Biochemist: The target is the chemotaxis protein CheY from Sphingobium: MAELPRILLVEDDSRVAARIADMLEEADYAVDGPYATLADGMAALATRFPAGAVLDLALRGSDAGLLADDLDAYGIPYVFCSGAARHAVTGTHPHTPVLTKPDGIRDIIGTLDRLMH

The starting nanobody, numbered sequentially along its chain, is: QVQLVESGGGLVQAGGSLRLSCAASGRTSSLLGMGWFRQAQGKEREFVATIMLIGDYQYYTNSVKGRFTISRDDATNTVYLQMNSLKPEDTAIYYCAALRRGRGAVFSKAEDYAYWGQGTQVTVSS

Here is the predicted structure of the unmutated complex.
Amino acid sequence: MAELPRILLVEDDSRVAARIADMLEEADYAVDGPYATLADGMAALATRFPAGAVLDLALRGSDAGLLADDLDAYGIPYVFCSGAARHAVTGTHPHTPVLTKPDGIRDIIGTLDRLMH
Amino acid sequence: QVQLVESGGGLVQAGGSLRLSCAASGRTSSLLGMGWFRQAQGKEREFVATIMLIGDYQYYTNSVKGRFTISRDDATNTVYLQMNSLKPEDTAIYYCAALRRGRGAVFSKAEDYAYWGQGTQVTVSS
Repeated sequence: MAELPRILLVEDDSRVAARIADMLEEADYAVDGPYATLADGMAALATRFPAGAVLDLALRGSDAGLLADDLDAYGIPYVFCSGAARHAVTGTHPHTPVLTKPDGIRDIIGTLDRLMH
Repeated sequence: QVQLVESGGGLVQAGGSLRLSCAASGRTSSLLGMGWFRQAQGKEREFVATIMLIGDYQYYTNSVKGRFTISRDDATNTVYLQMNSLKPEDTAIYYCAALRRGRGAVFSKAEDYAYWGQGTQVTVSS
């Protein structure tokens, strides 16, 4: 039996994280997380690599960039979620979708599906 | 195409130490991670440890945590397994393996590894 694809979720706003987790589960994704810190999200990579990821840009910028660089290096698709449209990490990762909170997160499943398929 | 060659196996008394080496050759620039599995007589091959070749990620099976250390030398494309406090139950053929892919990889699943070495015997006497 195939396991559901796992999505790493790093988001420190508990209400946003719960909404995203519910959306992922309804779409038949397994959720790894939510993790409120980048450090915990990076520690999750030490046990297995996810099929995809959702990363909050509200985490410390340089730390978010390090995780994104690792996901890029390992070929793991991911999206950013942000309360702001511009962030230094988006400039260094120009091909990564950015979903602006709160309204843009409704598009998260469609965006992940396109990246993963 | 990648070739993996293990060395360092042998006979050691319980409580002793051994260091296994796995040298990678061929098209190694695309390697994402390398690790070790082992297979005892009459048992299934089991995961021991994996190290990522990008970033600072290492994973161990529970029975070896605190006793085994995986490390790498990028200059020589070699991964090491330092095995301390060896026990008779560590007796097995040890295999080096390289990951098939990054996305969705489960480090404990042999199916996620594309390249394998020939194996080196480790025997721990009581």

Structural biologist: All the structures and outcomes here come from computation, and none from experiment.

Biochemist: Would A105G tighten or loosen the predicted grip on the target?

Structural biologist: Tighten it greatly. The starting design has no reliable pose, whereas Gly105, in the binder's CDR3, forms a backbone-to-backbone hydrogen bond with target Phe49. Losing the methyl group may let the loop bend or approach more closely. This variant becomes the template for further replacements.

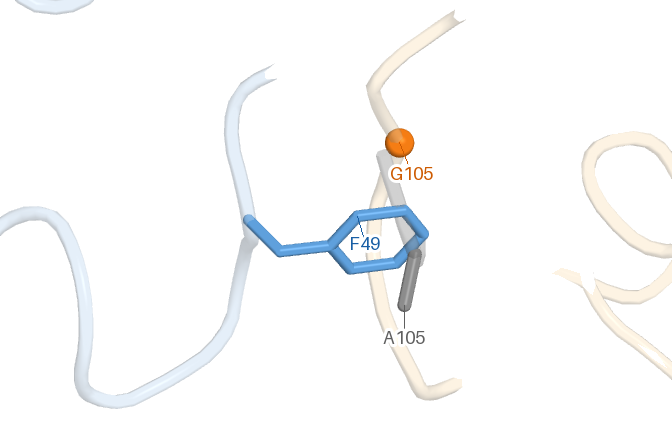
A105G beside target Phe49, with the old side chain gray, the new residue orange and the target blue. In every panel, a dashed line is a polar contact in that particular model; the description keeps to bonds found in a majority of the models.

Biochemist: Is I54V with F107I expected to increase affinity?

Structural biologist: No; a large decrease is expected. In the template, binder Ile54 rests against target Gly75, while binder Phe107 nestles among target Thr47, Arg48, Phe49 and Tyr74 and bonds to the Thr47 backbone. The variant cannot be placed reliably, and this pair alone doesn't show which replacement is responsible. Neither is kept.

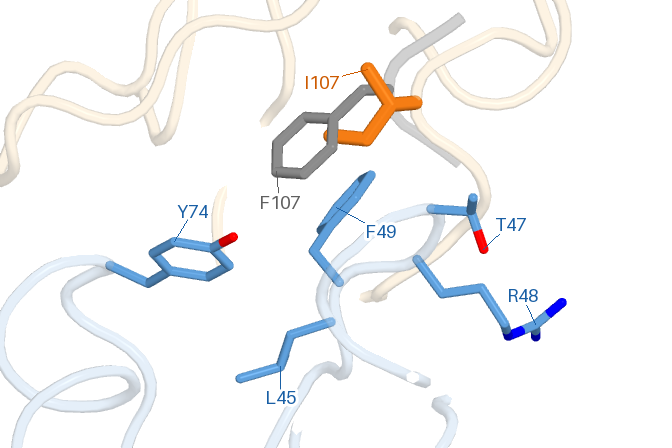
F107I among target Thr47, Arg48, Phe49 and Tyr74.

Biochemist: Is predicted binding lost with M52L and G55R?

Structural biologist: Yes, it declines sharply, and no convincing pose remains. In the template's CDR2, Met52 lies against target Phe49 and Tyr74, and Gly55 shares a backbone hydrogen bond with target Ala73. Arginine might crowd that close approach, though the leucine could also contribute.

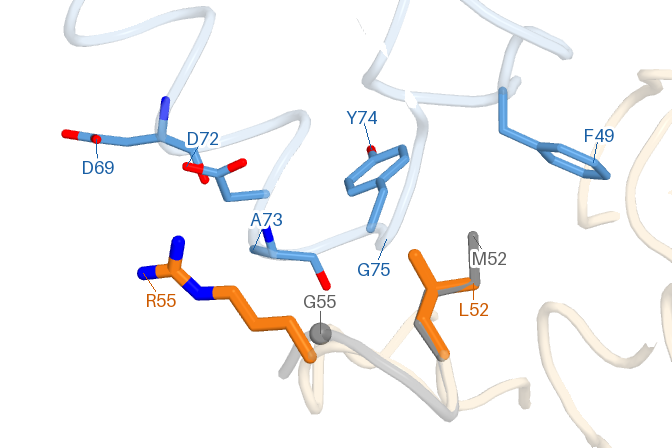
G55R and M52L laid onto the template's pose, near target Phe49, Ala73 and Tyr74.

Biochemist: I'm worried I54V alone might wreck binding. Should I be?

Structural biologist: No, it seems to leave predicted binding about the same. Valine meets target Gly75 just as isoleucine does, so the extra carbon looks dispensable. The template keeps Ile54.

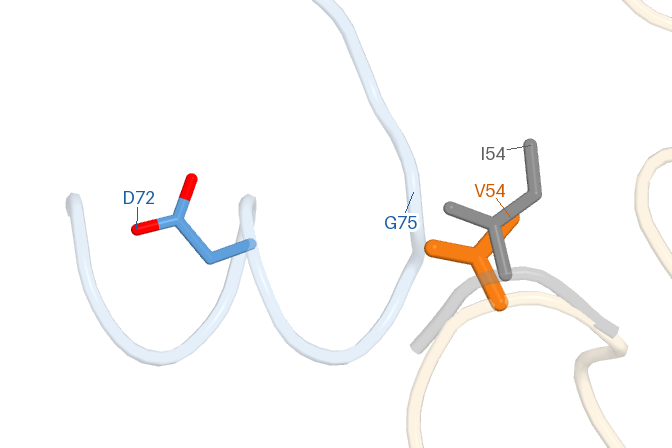
I54V beside target Asp72 and Gly75.

Biochemist: Would L32M strengthen or weaken the modelled hold?

Structural biologist: Weaken it. Leu32, in the binder's CDR1, contacts target Phe49 and Ile76. Methionine keeps only Phe49, and binder Met52 also loses target Tyr74. Branched leucine probably fits this hydrophobic patch better than a slender, flexible chain.

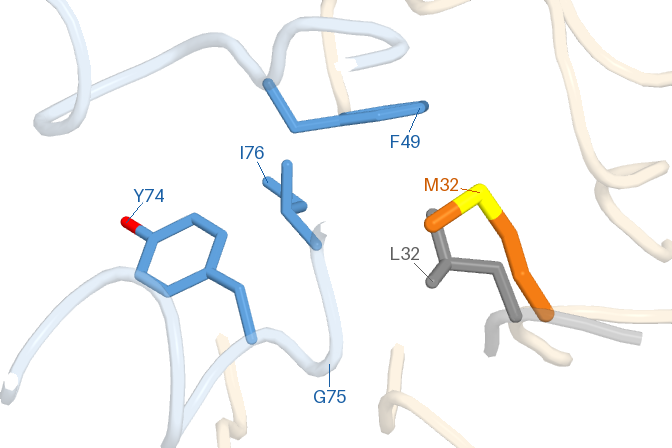
L32M near target Phe49, Tyr74 and Ile76.

Biochemist: Should G104P be expected to raise affinity?

Structural biologist: No; a steep drop is expected. Binder Gly104 only grazes target Phe49, Pro50 and Ala51, yet with proline there is no dependable pose. Proline restricts the backbone, which may keep the neighboring Gly105 from reaching its hydrogen-bond partner.

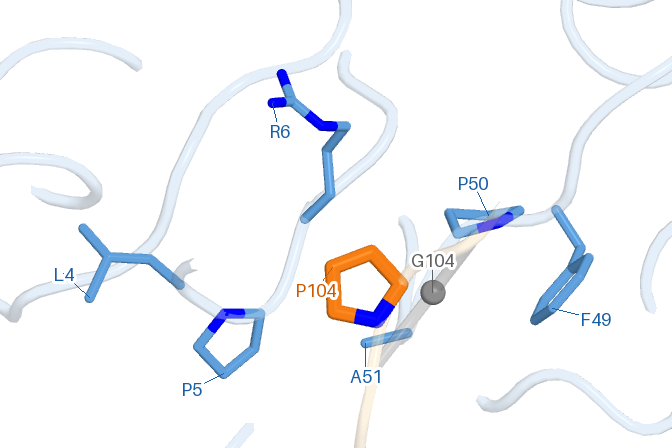
G104P laid onto the template's pose, near target Phe49, Pro50 and Ala51.

Biochemist: Is binding lost with M52L by itself?

Structural biologist: Yes, it's predicted to decline. Leucine keeps target Tyr74 but loses Phe49, suggesting that methionine's reach is needed to span both rings. Nearby contacts shift too: binder Tyr57 gains a hydrogen bond to target Asp70, but binder Gly55 loses its bond to target Ala73, and binder Leu32 leaves target Ile76.

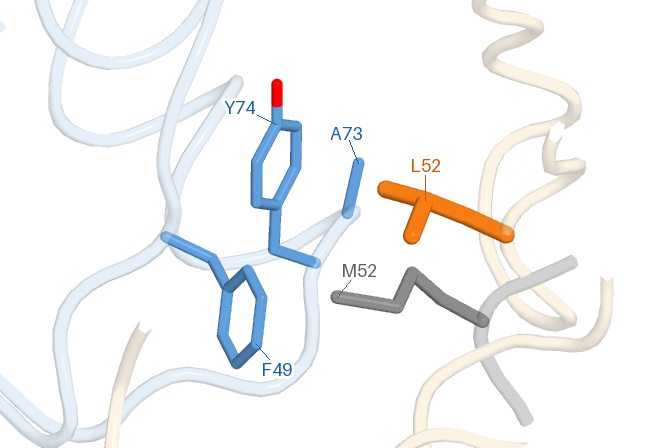
M52L beside target Phe49, Ala73 and Tyr74.

Biochemist: Should I worry about D56G combined with F107I?

Structural biologist: Yes, binding is predicted to worsen greatly. Binder Asp56 has a backbone hydrogen bond with target Ala73, whereas glycine makes no lasting contact here. Binder Ile107 holds target Thr47 and Phe49 but gives up Arg48 and Tyr74, perhaps because it lacks the ring's breadth. The salt bridge from binder Lys109 to target Glu3 also goes. The blame can't be divided from this variant alone.

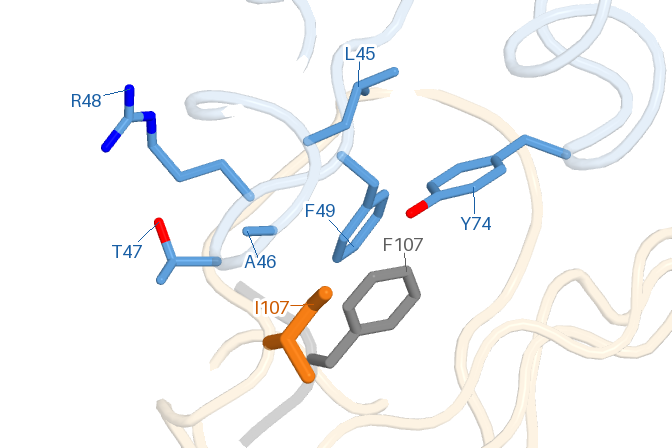
F107I with target Thr47, Arg48, Phe49 and Tyr74.

Biochemist: Would L32P tighten or loosen the computed grip?

Structural biologist: Loosen it. Like methionine, proline retains target Phe49 and loses Ile76, which supports the idea that leucine's shape matters. Binder Tyr57 gains a hydrogen bond to target Tyr74, but the binder's Gly55 backbone bond and Lys109 salt bridge disappear.

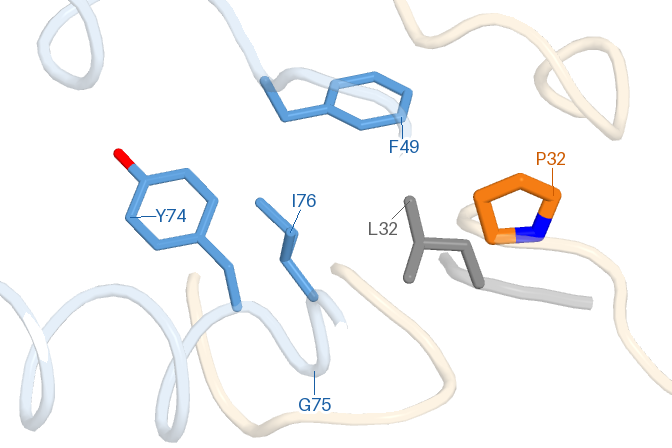
L32P near target Phe49, Tyr74 and Ile76.

Biochemist: Is F107Y expected to increase affinity?

Structural biologist: No; a large decrease is expected, with no trustworthy pose. Tyrosine adds only a hydroxyl to the ring that sits among target Thr47, Arg48, Phe49 and Tyr74. I infer that this niche lacks either room or a hydrogen-bond partner for it.

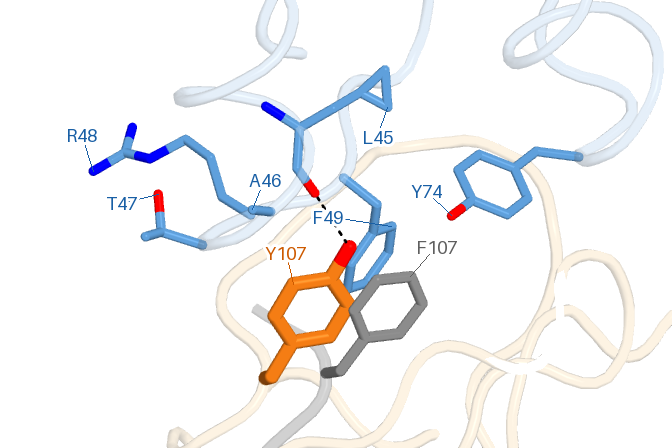
F107Y among target Leu45, Thr47, Arg48, Phe49 and Tyr74.

Biochemist: Does Y57N cost any binding?

Structural biologist: Yes, predicted binding falls a long way. Tyr57, in the binder's CDR2, leans on target Tyr74, and with asparagine the complex has no clear arrangement. A small polar amide probably cannot replace that aromatic surface.

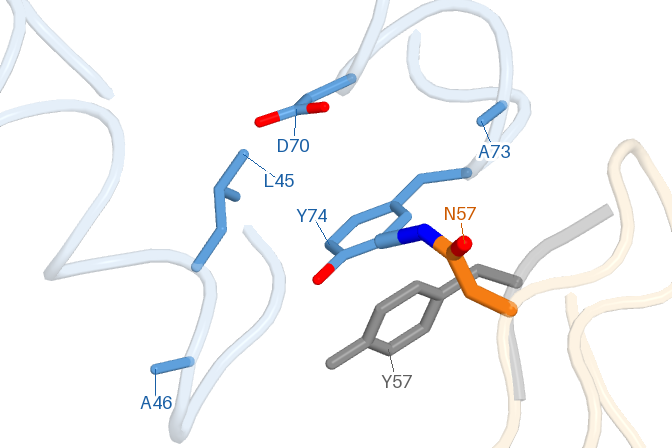
Y57N near target Asp70, Ala73 and Tyr74.

Biochemist: I'm worried I54V together with D56G might wreck binding. Should I be?

Structural biologist: No, the pair is predicted to enhance it. Binder Val54 still meets target Gly75, while binder Gly56 only brushes target Ala73, without aspartate's backbone bond. However, binder Tyr57 now settles against that alanine, and binder Arg103 gains a hydrogen bond to the backbone of target Glu3. Since I54V alone is about neutral, D56G probably supplies the benefit, at least alongside valine, perhaps by letting CDR2 relax. Both join A105G in the template.

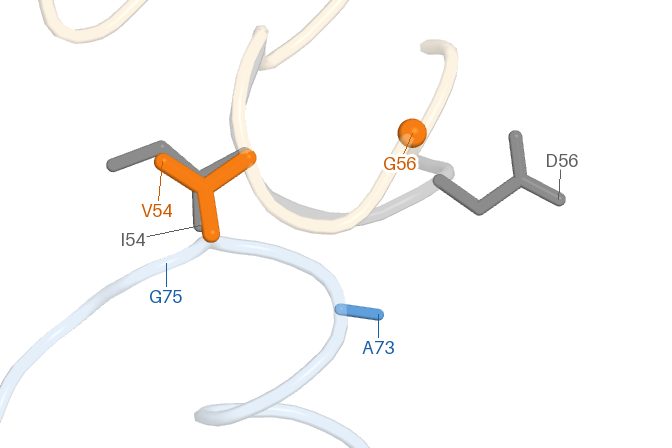
I54V and D56G beside target Ala73 and Gly75.

Biochemist: On that template, would G55R with F107I firm up or slacken the predicted grip?

Structural biologist: Slacken it severely, leaving no credible pose. Binder Gly55 now only skims target Asp72 and Ala73, while binder Phe107 still occupies its niche. Lost glycine flexibility, lost aromatic packing or both could be the cause.

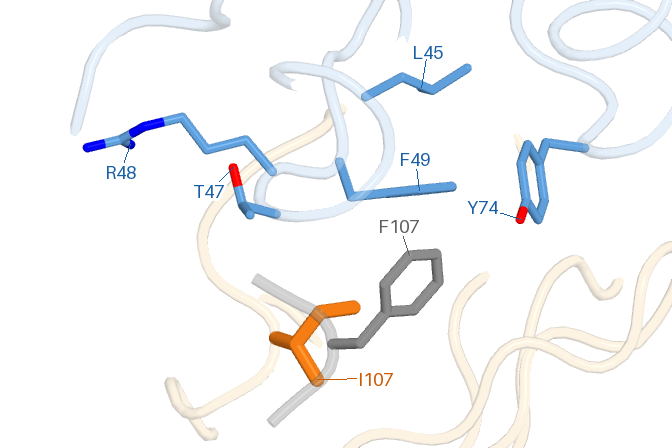
F107I beside target Thr47, Arg48, Phe49 and Tyr74.

Biochemist: Is higher affinity expected from G33A plus G104P?

Structural biologist: No; much lower affinity is expected. Gly33, in the binder's CDR1, has no persistent target contact, and binder Gly104 touches the target only lightly. The variant has no reliable placement, which those direct contacts don't explain.

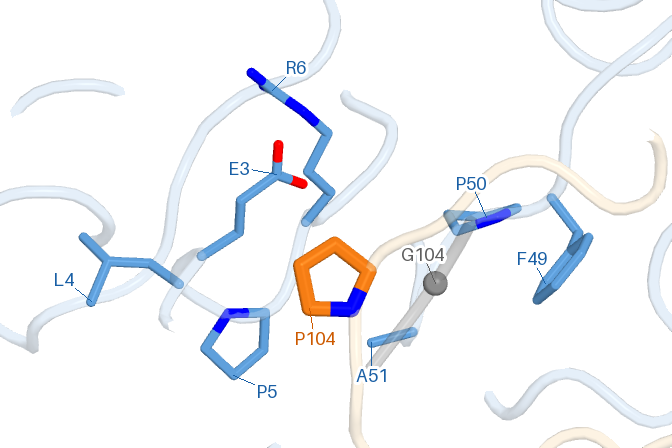
G104P laid onto the template's pose, near target Arg6, Phe49, Pro50 and Ala51.

Biochemist: Is binding lost with G104P alone on this template?

Structural biologist: Yes, it's again predicted to decline sharply. Glycine's light contact with target Phe49, Pro50 and Ala51 gives way to an unresolved pose. Proline is enough without G33A, probably through its effect on the shape of CDR3, so the effect of G33A itself remains unknown.

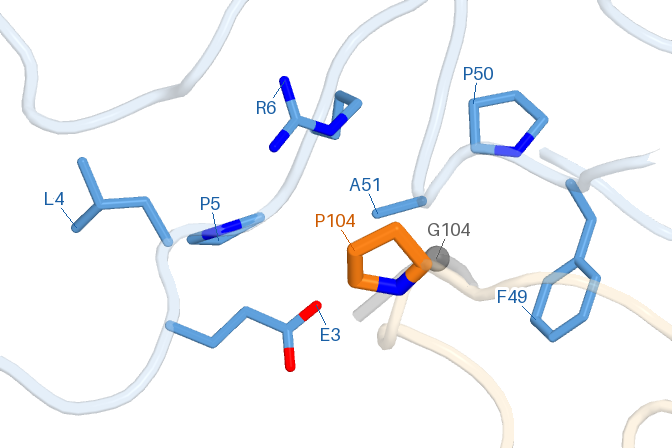
G104P near target Arg6, Phe49, Pro50 and Ala51.

Biochemist: Should I be concerned about M52L with V106D?

Structural biologist: Yes, binding is predicted to be far worse. Binder Leu52 again loses target Phe49, while binder Asp106, like valine, only skirts target Thr47, Arg48 and Phe49. Despite new hydrogen bonds elsewhere, binder Tyr57 loses its backbone bond to target Ala73, and binder Leu32 and Tyr59 lose target Ile76 and Thr47, respectively. Charge beside a hydrophobic patch may add to the leucine's cost, but V106D is never seen alone.

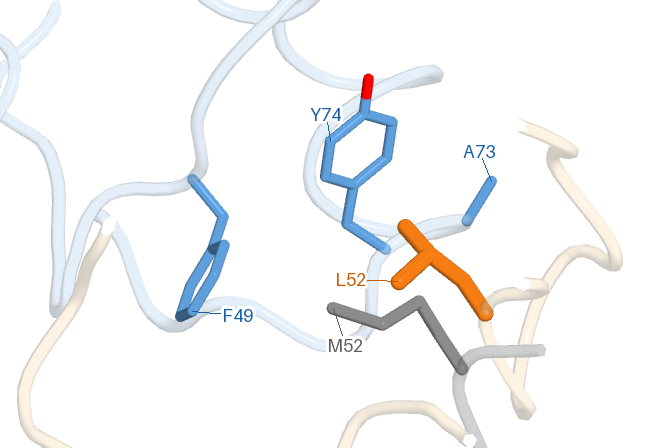
M52L near target Phe49, Ala73 and Tyr74.

Biochemist: Which design comes out best overall?

Structural biologist: The template carrying A105G, I54V and D56G. It is predicted to bind far better than the start, with moderate confidence in its interface. Its sequence is: QVQLVESGGGLVQAGGSLRLSCAASGRTSSLLGMGWFRQAQGKEREFVATIMLVGGYQYYTNSVKGRFTISRDDATNTVYLQMNSLKPEDTAIYYCAALRRGRGGVFSKAEDYAYWGQGTQVTVSS

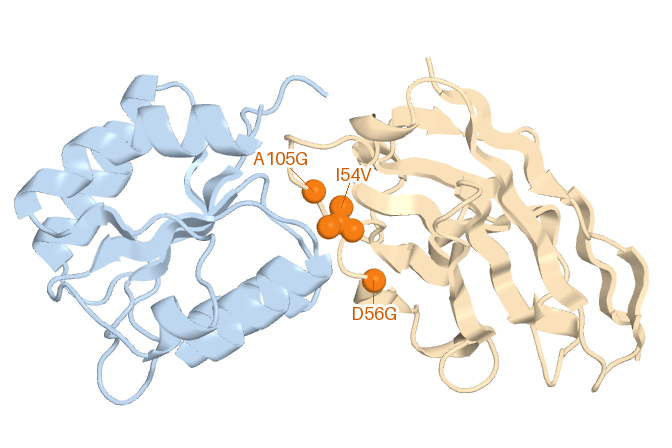
The whole final complex, with the target pale blue, the binder pale orange and I54V, D56G and A105G marked by orange spheres.

Biochemist: So what does this target want from a binder?

Structural biologist: The predictions favor closely fitted hydrophobic side chains around target Phe49 and Tyr74. On the binder, that means Phe107 and Met52 spanning both rings, Leu32 linking target Phe49 and Ile76, and aromatic Tyr57 against target Ala73 and Tyr74. Binder Leu99 and Tyr59 add packing on target Phe49 and Thr47, respectively, though neither is varied.

They also favor close backbone pairing, with binder Tyr57, Arg103, Gly105 and Phe107 bonding to target Ala73, Arg6, Phe49 and Thr47 in that order. Glycine suits binder positions 104 and 105, and apparently 56 alongside Val54, while position 54 tolerates either valine or isoleucine.

They argue against proline at 104, methionine or proline at 32, leucine at 52, asparagine at 57 and tyrosine at 107. F107I, G55R, V106D and G33A appear only in unfavorable pairs, so their individual costs are uncertain. Around these target rings, even a conservative replacement can cost predicted affinity.